# Designing a minibinder against a DUF1654 domain-containing protein

The target is a DUF1654 domain-containing protein from Pseudomonadaceae.

Target sequence: MDQLMFASPLSPPSPFPSPTATRFDLLTQRIHRQVNSSAAQERRRTVISRLPGERVDDWDKLLDQLEVEESVRLTRLDGGAIQLCWTNQHRSCHT

Starting binder sequence: SREAIIEVLRKLIEVLKKKDEETEMMAKIVKKYLRRGLDADELLIRIIRFLRRKGVPSPLPDGDYSLSEEEVEVIRDELRAWAEAN

Structure prediction before any mutation:
Amino acid sequence: MDQLMFASPLSPPSPFPSPTATRFDLLTQRIHRQVNSSAAQERRRTVISRLPGERVDDWDKLLDQLEVEESVRLTRLDGGAIQLCWTNQHRSCHT
Amino acid sequence: SREAIIEVLRKLIEVLKKKDEETEMMAKIVKKYLRRGLDADELLIRIIRFLRRKGVPSPLPDGDYSLSEEEVEVIRDELRAWAEAN
């Protein structure tokens, strides 16, 4: 069964950092890369956390962007990490 | 308190009138929570943090909340009224 990279909960899938990339853009790119890793895509699950140097407001905005997707669930873990789960909305046998 | 929660929700509703991309995303999140059985503690924190990012003062601080059943019902009633009108 093929995994659909399109199940990513993040909108901007740019592979190239812009010279004008904001701190939010860099955060988004980091999480997008983790979500799209083979391990995360196979499990439809990964644990994300805010790194030192990332702004709390940027982190909260990212969590909202993830939460807006109907298929996404965020679970707060001890210590402030977030378990991110999502479902693939398109099974291979559906049209 | 009940009064502070109502103020937060009224400020949210006013901000959502802007209908820009970020406010449309928050509107979708609110409606998602209403459909899935309201987790009011989590939704309130998201709203407070959203208002802070929009530069809107909130009478409630960022933090963890254990809302009473009355407070949950206030949130549910206000947001359902908003969702039916919008």
């Amino acid at each position: 069964m093929d995994q659909l990279m399109f199940a990513s909960p993040l909108s901007p899938p740019s592979p190239f950092p812009s010279p004008t990339a904001t701190r939010f853009d860099l955060l988004t790119q980091r999480i997008h890369r983790q979500v799209n890793s083979s391990a995360a895509q196979e499990r439809r699950r990964t644990v994300i956390s805010r790194l030192p140097g990332e702004r709390v407001d940027d982190w909260d905005k990212l969590l909202d962007q993830l939460e807006v997707e109907e298929s996404v669930r965020l679970t707060r873990l001890d210590g402030g990490a977030i378990q991110l789960c999502w479902t693939n909305q398109h099974r291979s046998c559906h049209t | 308190s009940r009064e502070a929660i109502i103020e937060v929700l009224r400020k949210l509703i006013e901000v959502l009138k802007k209908k820009d991309e970020e406010t449309e995303m928050m509107a979708k999140i609110v409606k998602k929570y209403l459909r899935r059985g309201l987790d009011a503690d989590e939704l309130l924190i998201r709203i407070i943090r959203f208002l802070r990012r929009k530069g809107v003062p909130s009478p409630l601080p960022d933090g963890d909340y254990s809302l009473s059943e009355e407070e949950v019902e206030v949130i549910r009633d206000e947001l359902r009224a908003w969702a039916e009108a919008n």

Nothing here has been measured in a laboratory: every structure and every change in binding is a model's prediction.

## Arg35→Tyr/Glu42→Asp/Arg53→Ile

The binder's Arg35, Glu42 and Arg53 form salt bridges with the target's Glu70, Arg76 and Asp64, respectively. What happens when both arginines become neutral residues and the glutamate is shortened?

The mutant scores far below the starting design, which remains the incumbent, the best design so far. No reliable bound arrangement emerges. Losing positive charge opposite acidic residues is a plausible cause, though the substitutions cannot be judged separately.

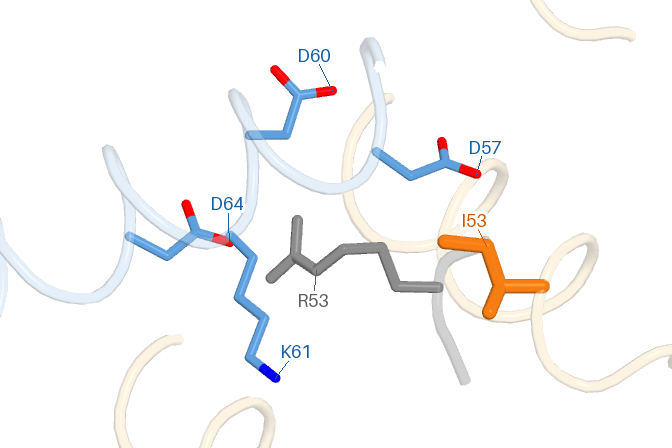
Arg53→Ile, with the old side chain in gray, the new one in orange, and the target's Asp57, Asp60, Lys61 and Asp64 in blue. Dashes in these pictures mark polar contacts in a single prediction; the description keeps to bonds found in a majority of the models.

## Glu22→Gln/Ile29→Tyr/Arg53→Asn

Binder Glu22 and Arg53 pair with target Lys61 and Asp64, while binder Ile29 rests against Asp64, Glu67 and Val68 on the target's helix. How do neutral amides in place of the charges, and a ring in place of the isoleucine, fare?

Predicted binding is greatly reduced, and the binder's placement becomes uncertain. Amides cannot form salt bridges, and tyrosine may fit poorly against the helix.

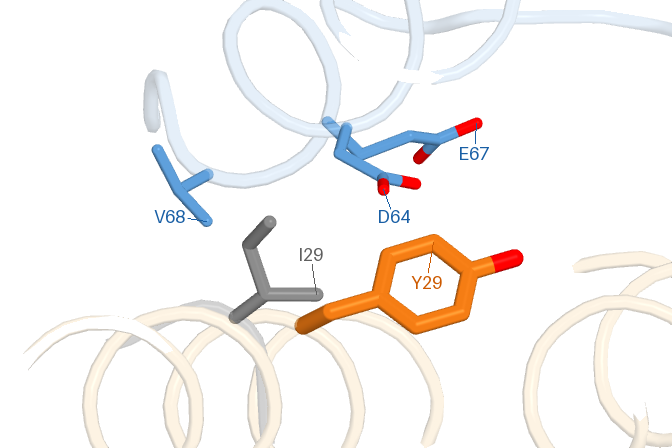
Ile29→Tyr beside the target's Asp64, Glu67 and Val68.

## Glu22→Asp/Arg35→Gly

Binder Glu22 reaches target Lys61, and binder Arg35 reaches target Glu70. What follows from shortening the first side chain and deleting the second?

The modelled interaction gets much weaker, with no dependable pose. Glycine gives up the salt bridge and tends to loosen helices, and aspartate has less reach; any of these could contribute.

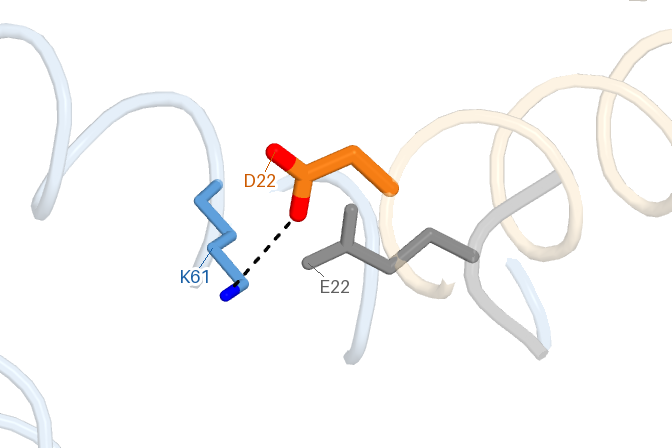
Glu22→Asp beside the target's Lys61.

## Ile29→Val/Tyr33→Met

Binder Ile29 lies across target Asp64, Glu67 and Val68, and binder Tyr33 hydrogen-bonds to that same Glu67. How do smaller nonpolar side chains compare?

This mutant is inferior by the score. Val29 touches only the target's Glu67, Met33 finds no lasting partner, and binder Lys32 stops leaning on target Glu70. Thinner coverage of this patch probably accounts for the decline.

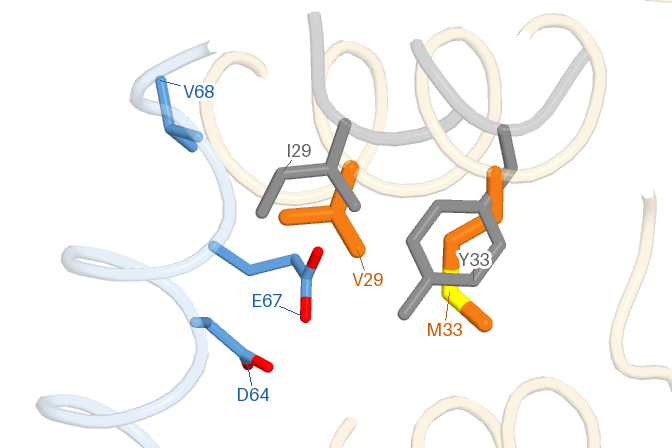
Ile29→Val/Tyr33→Met with the target's Asp64, Glu67 and Val68.

## Glu42→Tyr/Arg49→Gln

Salt bridges link binder Glu42 to target Arg76 and binder Arg49 to target Asp60. What if both binder residues become neutral?

The pair is predicted to be harmful. Tyr42 and Gln49 still touch their respective partners, while binder Arg46 shifts its packing from target Glu67 to Leu63. Simple contact apparently does not repay the lost charge pairing.

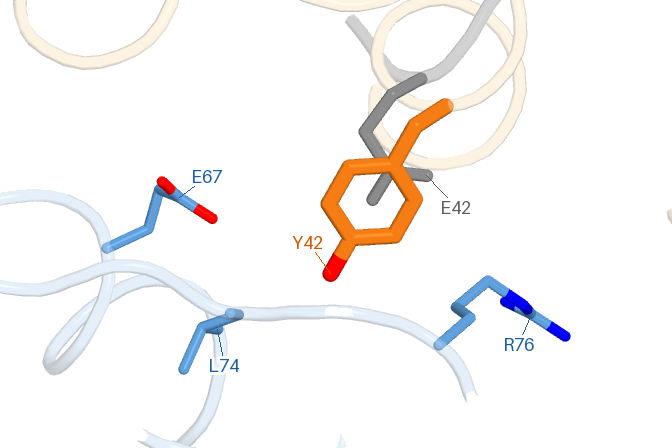
Glu42→Tyr near the target's Glu67, Leu74 and Arg76.

## Lys32→Arg/Arg46→Ile

Binder Lys32 hydrogen-bonds to the target backbone at Glu67, Glu69 and Val72, and binder Arg46 forms salt bridges with target Asp64 and Glu67. What comes of reshaping one positive charge and removing the other?

The result scores far below the incumbent and cannot be placed with confidence. Lysine's compact ammonium group may suit the cluster of backbone oxygens better than arginine's flat tip, and isoleucine offers the acids no countercharge.

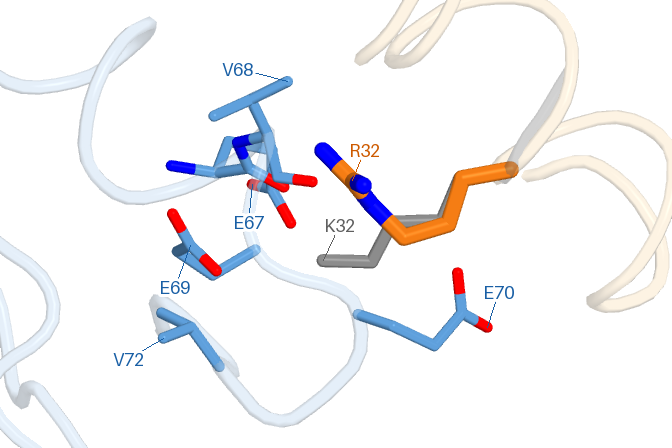
Lys32→Arg, superimposed on the earlier design's pose, with the target's Glu67, Val68, Glu69, Glu70 and Val72.

## Leu38→Gln/Glu78→Val

Neither Leu38, in a binder loop, nor Glu78, in its fourth helix, has a lasting contact with the target. What does making the first polar and the second nonpolar do?

Predicted binding is improved, and this mutant becomes the incumbent. Gln38 hydrogen-bonds to target Arg73, although binder Lys28 and Tyr33 let go of target Val68 and Glu67. The new bond may help, but an indirect effect of Val78, which stays out of contact, cannot be excluded.

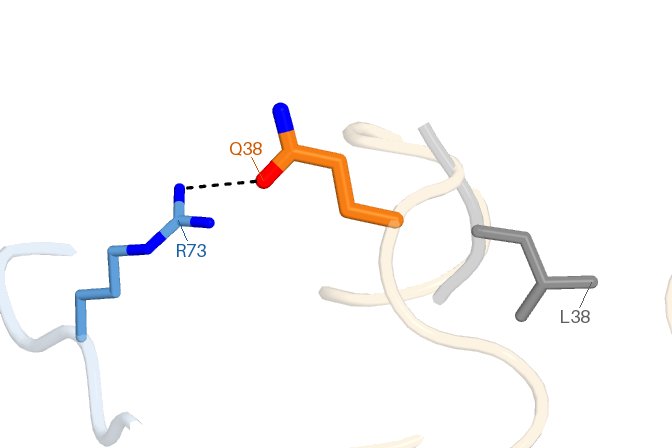
Leu38→Gln beside the target's Arg73, with the earlier binder superimposed on the mutant's pose.

## Ile29→Lys/Glu42→His/Arg46→Pro

Binder Ile29 and Arg46 both meet target Asp64 and Glu67, and binder Glu42 pairs with target Arg76. How does the interface respond to a new lysine, a histidine and a proline?

The modelled interaction gets far weaker, leaving no trustworthy pose. Proline probably disturbs the binder's third helix as well as removing the arginine's salt bridges, though the other substitutions may share the blame.

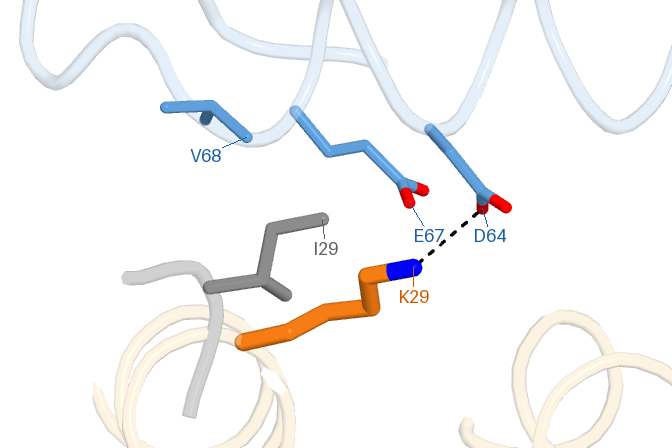
Ile29→Lys facing the target's Asp64, Glu67 and Val68.

## Met25→Arg/Glu42→Trp

Binder Met25 sits against target Gln65 and Val68, and binder Glu42 still has its salt bridge to target Arg76. What about a charge at the first site and a large ring at the second?

The mutant scores above the incumbent and replaces it. Arg25 keeps methionine's partners, while Trp42 spreads over Leu74, Arg76 and Ile82 on the target's strands. Binder Asp39 and Asp41 now pair with target Arg76, although binder Glu22 loses its bridge to target Lys61. A reasonable inference is that the indole covers nonpolar surface while neighbouring acids take over the charge pairing, but Arg25 may also contribute.

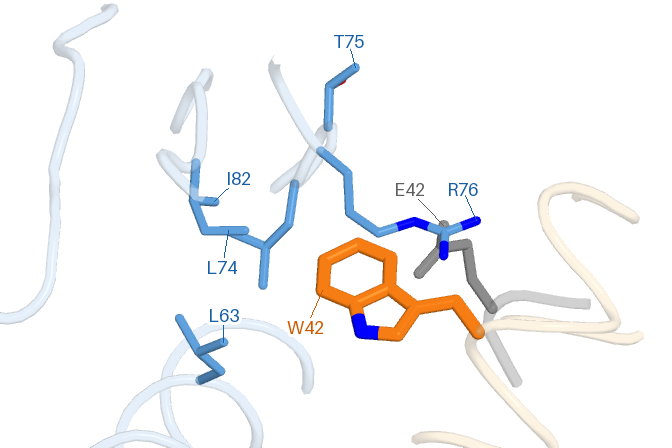
Glu42→Trp with the target's Leu63, Leu74, Thr75, Arg76 and Ile82.

## Ile29→Asn/Trp42→Asn

Binder Ile29 lies on the target's helix, and binder Trp42 on its strands. What does a small polar amide at each position bring?

Predicted binding is sharply reduced. Asn29 hydrogen-bonds to the target backbone at Asp64 and Val68, but Asn42 touches only target Arg76, which loses its bridge to binder Asp39. Binder Glu22 also comes near the like-charged target Asp64. Uncovering target Leu74 and Ile82 is one likely cost that the new bonds fail to offset.

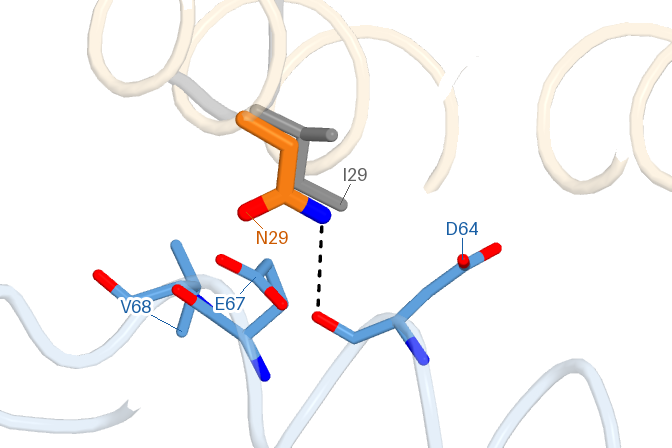
Ile29→Asn next to the target's Asp64, Glu67 and Val68.

## Gln38→Glu/Trp42→Leu

In the incumbent, Gln38 no longer has a regular partner, while Trp42 covers target Leu74, Arg76 and Ile82. How does an acid in the loop combine with a smaller hydrophobic residue?

It is greatly inferior by the score. Glu38 gains a salt bridge with target Arg73, but Leu42 only grazes target Leu74 and Arg76, and binder Asp39 again loses its bridge. This suggests that position 42 needs breadth as well as hydrophobicity.

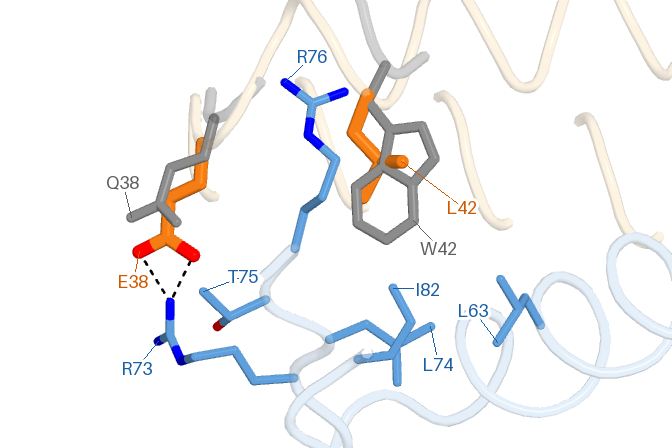
Gln38→Glu/Trp42→Leu with the target's Leu63, Arg73, Leu74, Arg76 and Ile82.

## Ile29→Lys/Arg53→Tyr

The target's Asp64 touches binder Ile29 and forms a salt bridge with binder Arg53. What happens if the positive charge moves from position 53 to position 29?

The move is predicted to be very harmful, and no convincing complex forms. Lysine may be awkward in the closely packed site at 29, and tyrosine cannot replace the salt bridge.

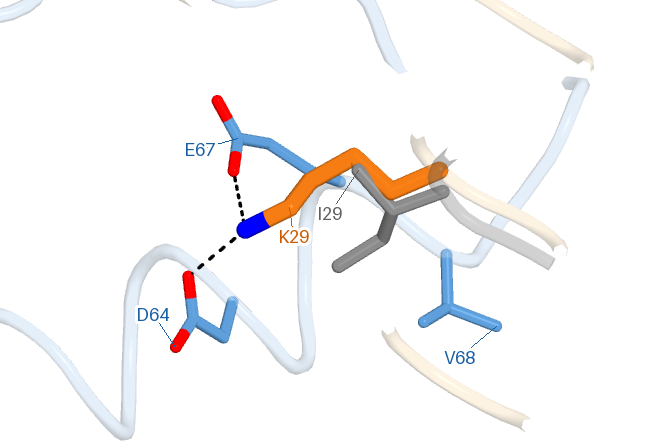
Ile29→Lys alongside the target's Asp64, Glu67 and Val68.

## Lys32→Arg/Asp41→Trp

Binder Lys32 holds the target backbone at Glu67, Glu69 and Val72 and pairs with the Glu67 side chain; binder Asp41 pairs with target Arg76. How do bulkier residues do here?

The mutant scores far below the incumbent. Arg32 keeps the backbone bonds to target Glu67 and Glu69 but loses Val72, the salt bridge and the contact with Glu70. Trp41 merely rests on target Arg76. Arginine's shape seems a poorer match, though the missing acid could matter too.

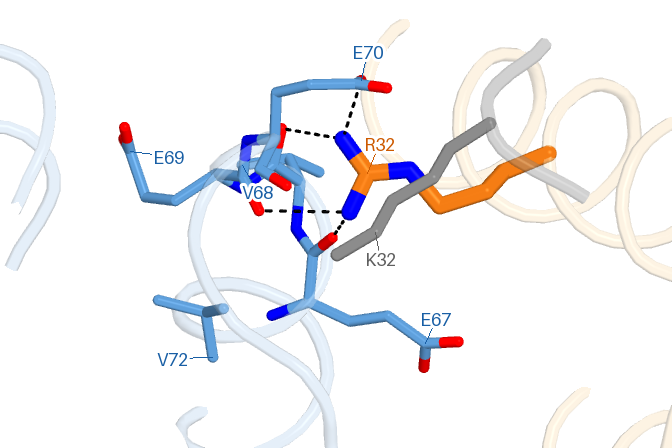
Lys32→Arg among the target's Glu67, Val68, Glu69, Glu70 and Val72.

## Arg35→Trp/Gln38→Ala

Binder Arg35 pairs with Glu70 in a target loop, while binder Gln38 is unengaged. What do tryptophan and alanine make of these sites?

The modelled interaction gets much weaker. Neither new residue holds on to the target, and binder Lys32 and Arg36 lose their packing and salt bridge, respectively, with target Glu70. Binder Asp39 also parts from target Arg76. Arg35 may therefore help position the target loop for its neighbours.

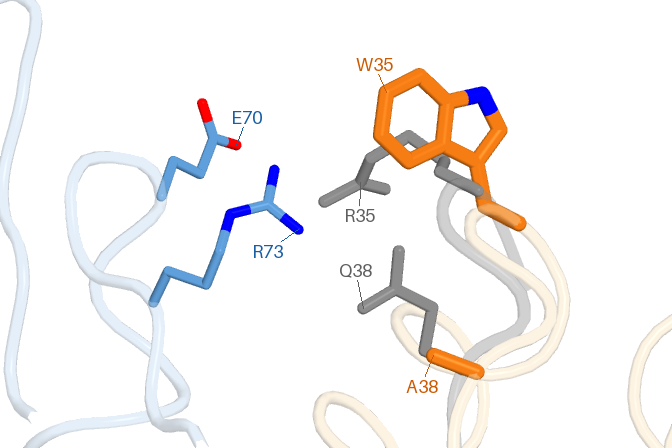
Arg35→Trp/Gln38→Ala near the target's Glu70 and Arg73.

## Arg25→Asp/Ile29→His/Asp39→Ser

Binder Arg25 touches target Gln65 and Val68, binder Ile29 spans target Asp64, Glu67 and Val68, and binder Asp39 pairs with target Arg76. Where do a charge reversal, an imidazole and a serine lead?

This mutant is superior by the score, and all three substitutions are carried forward. Asp25 touches only target Val68, His29 only target Glu67, and Ser39 nothing consistently. Elsewhere, binder Trp42 gains a hydrogen bond to target Glu67, and binder Glu22 and Lys28 settle against target Lys61 and Val68, while binder Lys32 and Arg46 shed some contacts. The substituted residues' own contacts do not explain the gain; a resettling of the interface might.

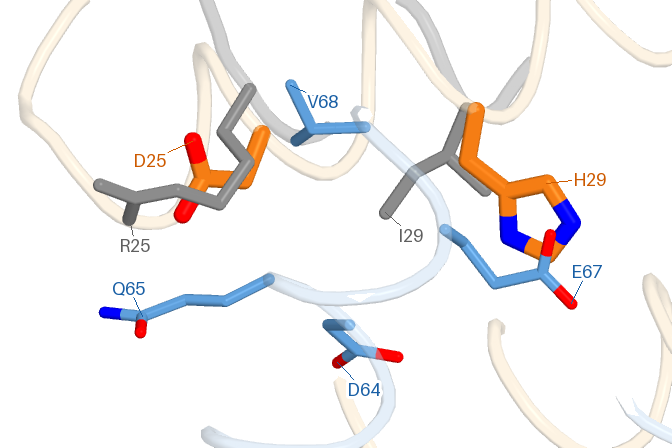
Arg25→Asp/Ile29→His with the target's Asp64, Gln65, Glu67 and Val68.

## Glu22→Asp/Arg36→His/Asp64→Trp

Binder Glu22 touches target Lys61. Binder Arg36 grips the backbone and side chain of target Glu70 but lies near the like-charged target Arg73. The binder's own Asp64, in a loop, pairs with target Arg76. What results from replacing all three?

Predicted binding is greatly reduced, and the pose is unresolved. Any relief of repulsion from target Arg73 is presumably outweighed by lost salt bridges.

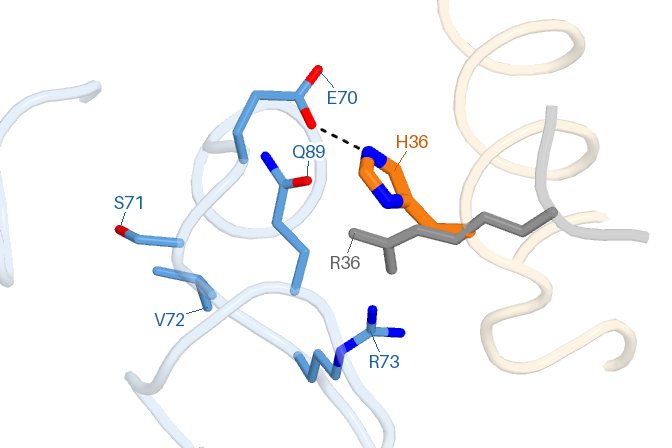
Arg36→His near the target's Glu70, Ser71, Val72, Arg73 and Gln89.

## Trp42→Glu/Asp64→Tyr

Binder Trp42 covers the target's strands and bonds to its Glu67, while binder Asp64 pairs with target Arg76. What if the aromatic and acidic roles change places?

The exchange is predicted to be severely harmful, with no well-defined complex. Glutamate occupied position 42 at the start, but it probably cannot supply the indole's packing, and the loop's acid is now gone too.

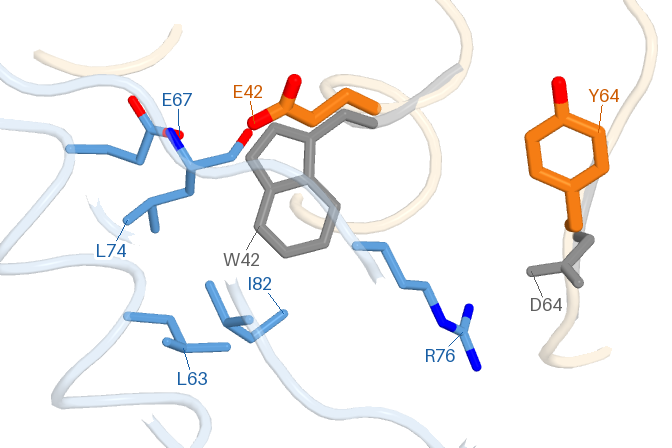
Trp42→Glu/Asp64→Tyr, superimposed on the earlier design's pose, with the target's Leu63, Glu67, Leu74, Arg76 and Ile82.

## Glu22→Gln/Arg46→Val/Gly63→Ala

Binder Arg46 now pairs with target Asp60 and Asp64 and lies against target Leu63. Binder Glu22 touches target Lys61, and binder Gly63 just brushes target Arg76. How does the design take valine at 46, glutamine at 22 and alanine at 63?

It scores far below the incumbent, and its position on the target is uncertain. Valine has neither arginine's reach nor its charge, making it the likeliest cause, though it is not tested alone.

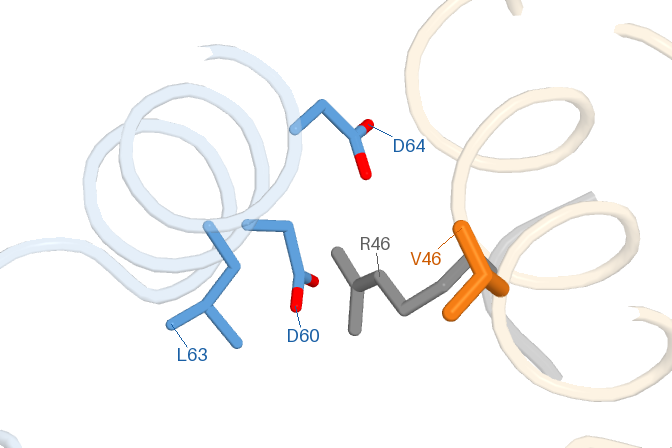
Arg46→Val, superimposed on the earlier design's pose, with the target's Asp60, Leu63 and Asp64.

## Arg35→Glu/Arg49→Tyr

Binder Arg35 pairs with target Glu70; binder Arg49 pairs with target Asp60 but sits close to the positive target Arg76. What is the balance when one charge is reversed and the other removed?

The modelled interaction gets far weaker, and no credible pose remains. Glu35 would be expected to repel target Glu70, and Tyr49 forfeits a salt bridge.

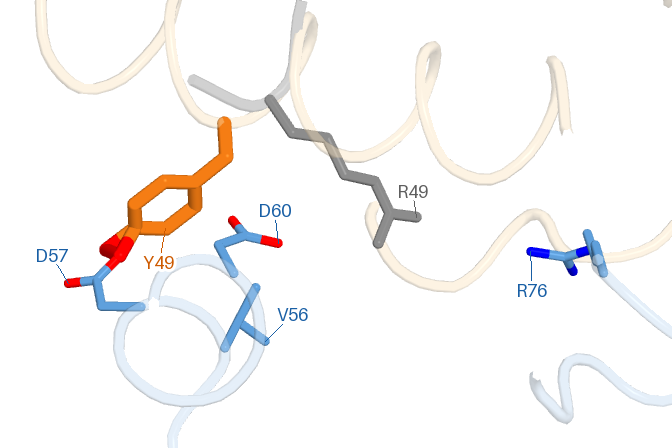
Arg49→Tyr near the target's Val56, Asp57, Asp60 and Arg76.

## What the target wants from a binder

The best design carries Met25→Asp/Ile29→His/Leu38→Gln/Asp39→Ser/Glu42→Trp/Glu78→Val. It scores far above the starting design, and its interface is predicted with confidence.

Final sequence: SREAIIEVLRKLIEVLKKKDEETEDMAKHVKKYLRRGQSADWLLIRIIRFLRRKGVPSPLPDGDYSLSEEEVEVIRDVLRAWAEAN

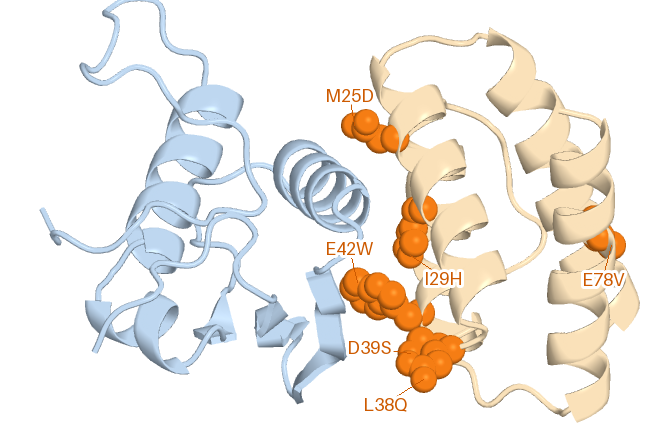
The whole final complex, with the target in pale blue, the binder in pale orange, and side chains that differ from the start as orange spheres.

Every mutant combines substitutions, so preferences at single positions are inferences. The predictions favor positive side chains along the target's acidic helix and loop. On the binder's second helix, that means lysine at 32 for the target backbone at Glu67, Glu69 and Val72, and arginines at 35 and 36 for target Glu70. On its third helix, arginines at 46, 49 and 53 serve the target's Asp60 and Asp64.

They also favor tryptophan at binder position 42, covering target Leu74, Arg76 and Ile82, with a nearby acid, such as the binder's Asp64, to pair with that arginine. Binder position 29 accommodates isoleucine or histidine, while position 25 accepts either charge.

The changes to avoid, by these predictions, are removing or reversing the interface arginines, exchanging Lys32 for arginine, shrinking Trp42, placing lysine at 29, and putting proline or glycine in the contact helices. A new hydrogen bond or salt bridge is unlikely to pay if the design gives up broad nonpolar packing along with it.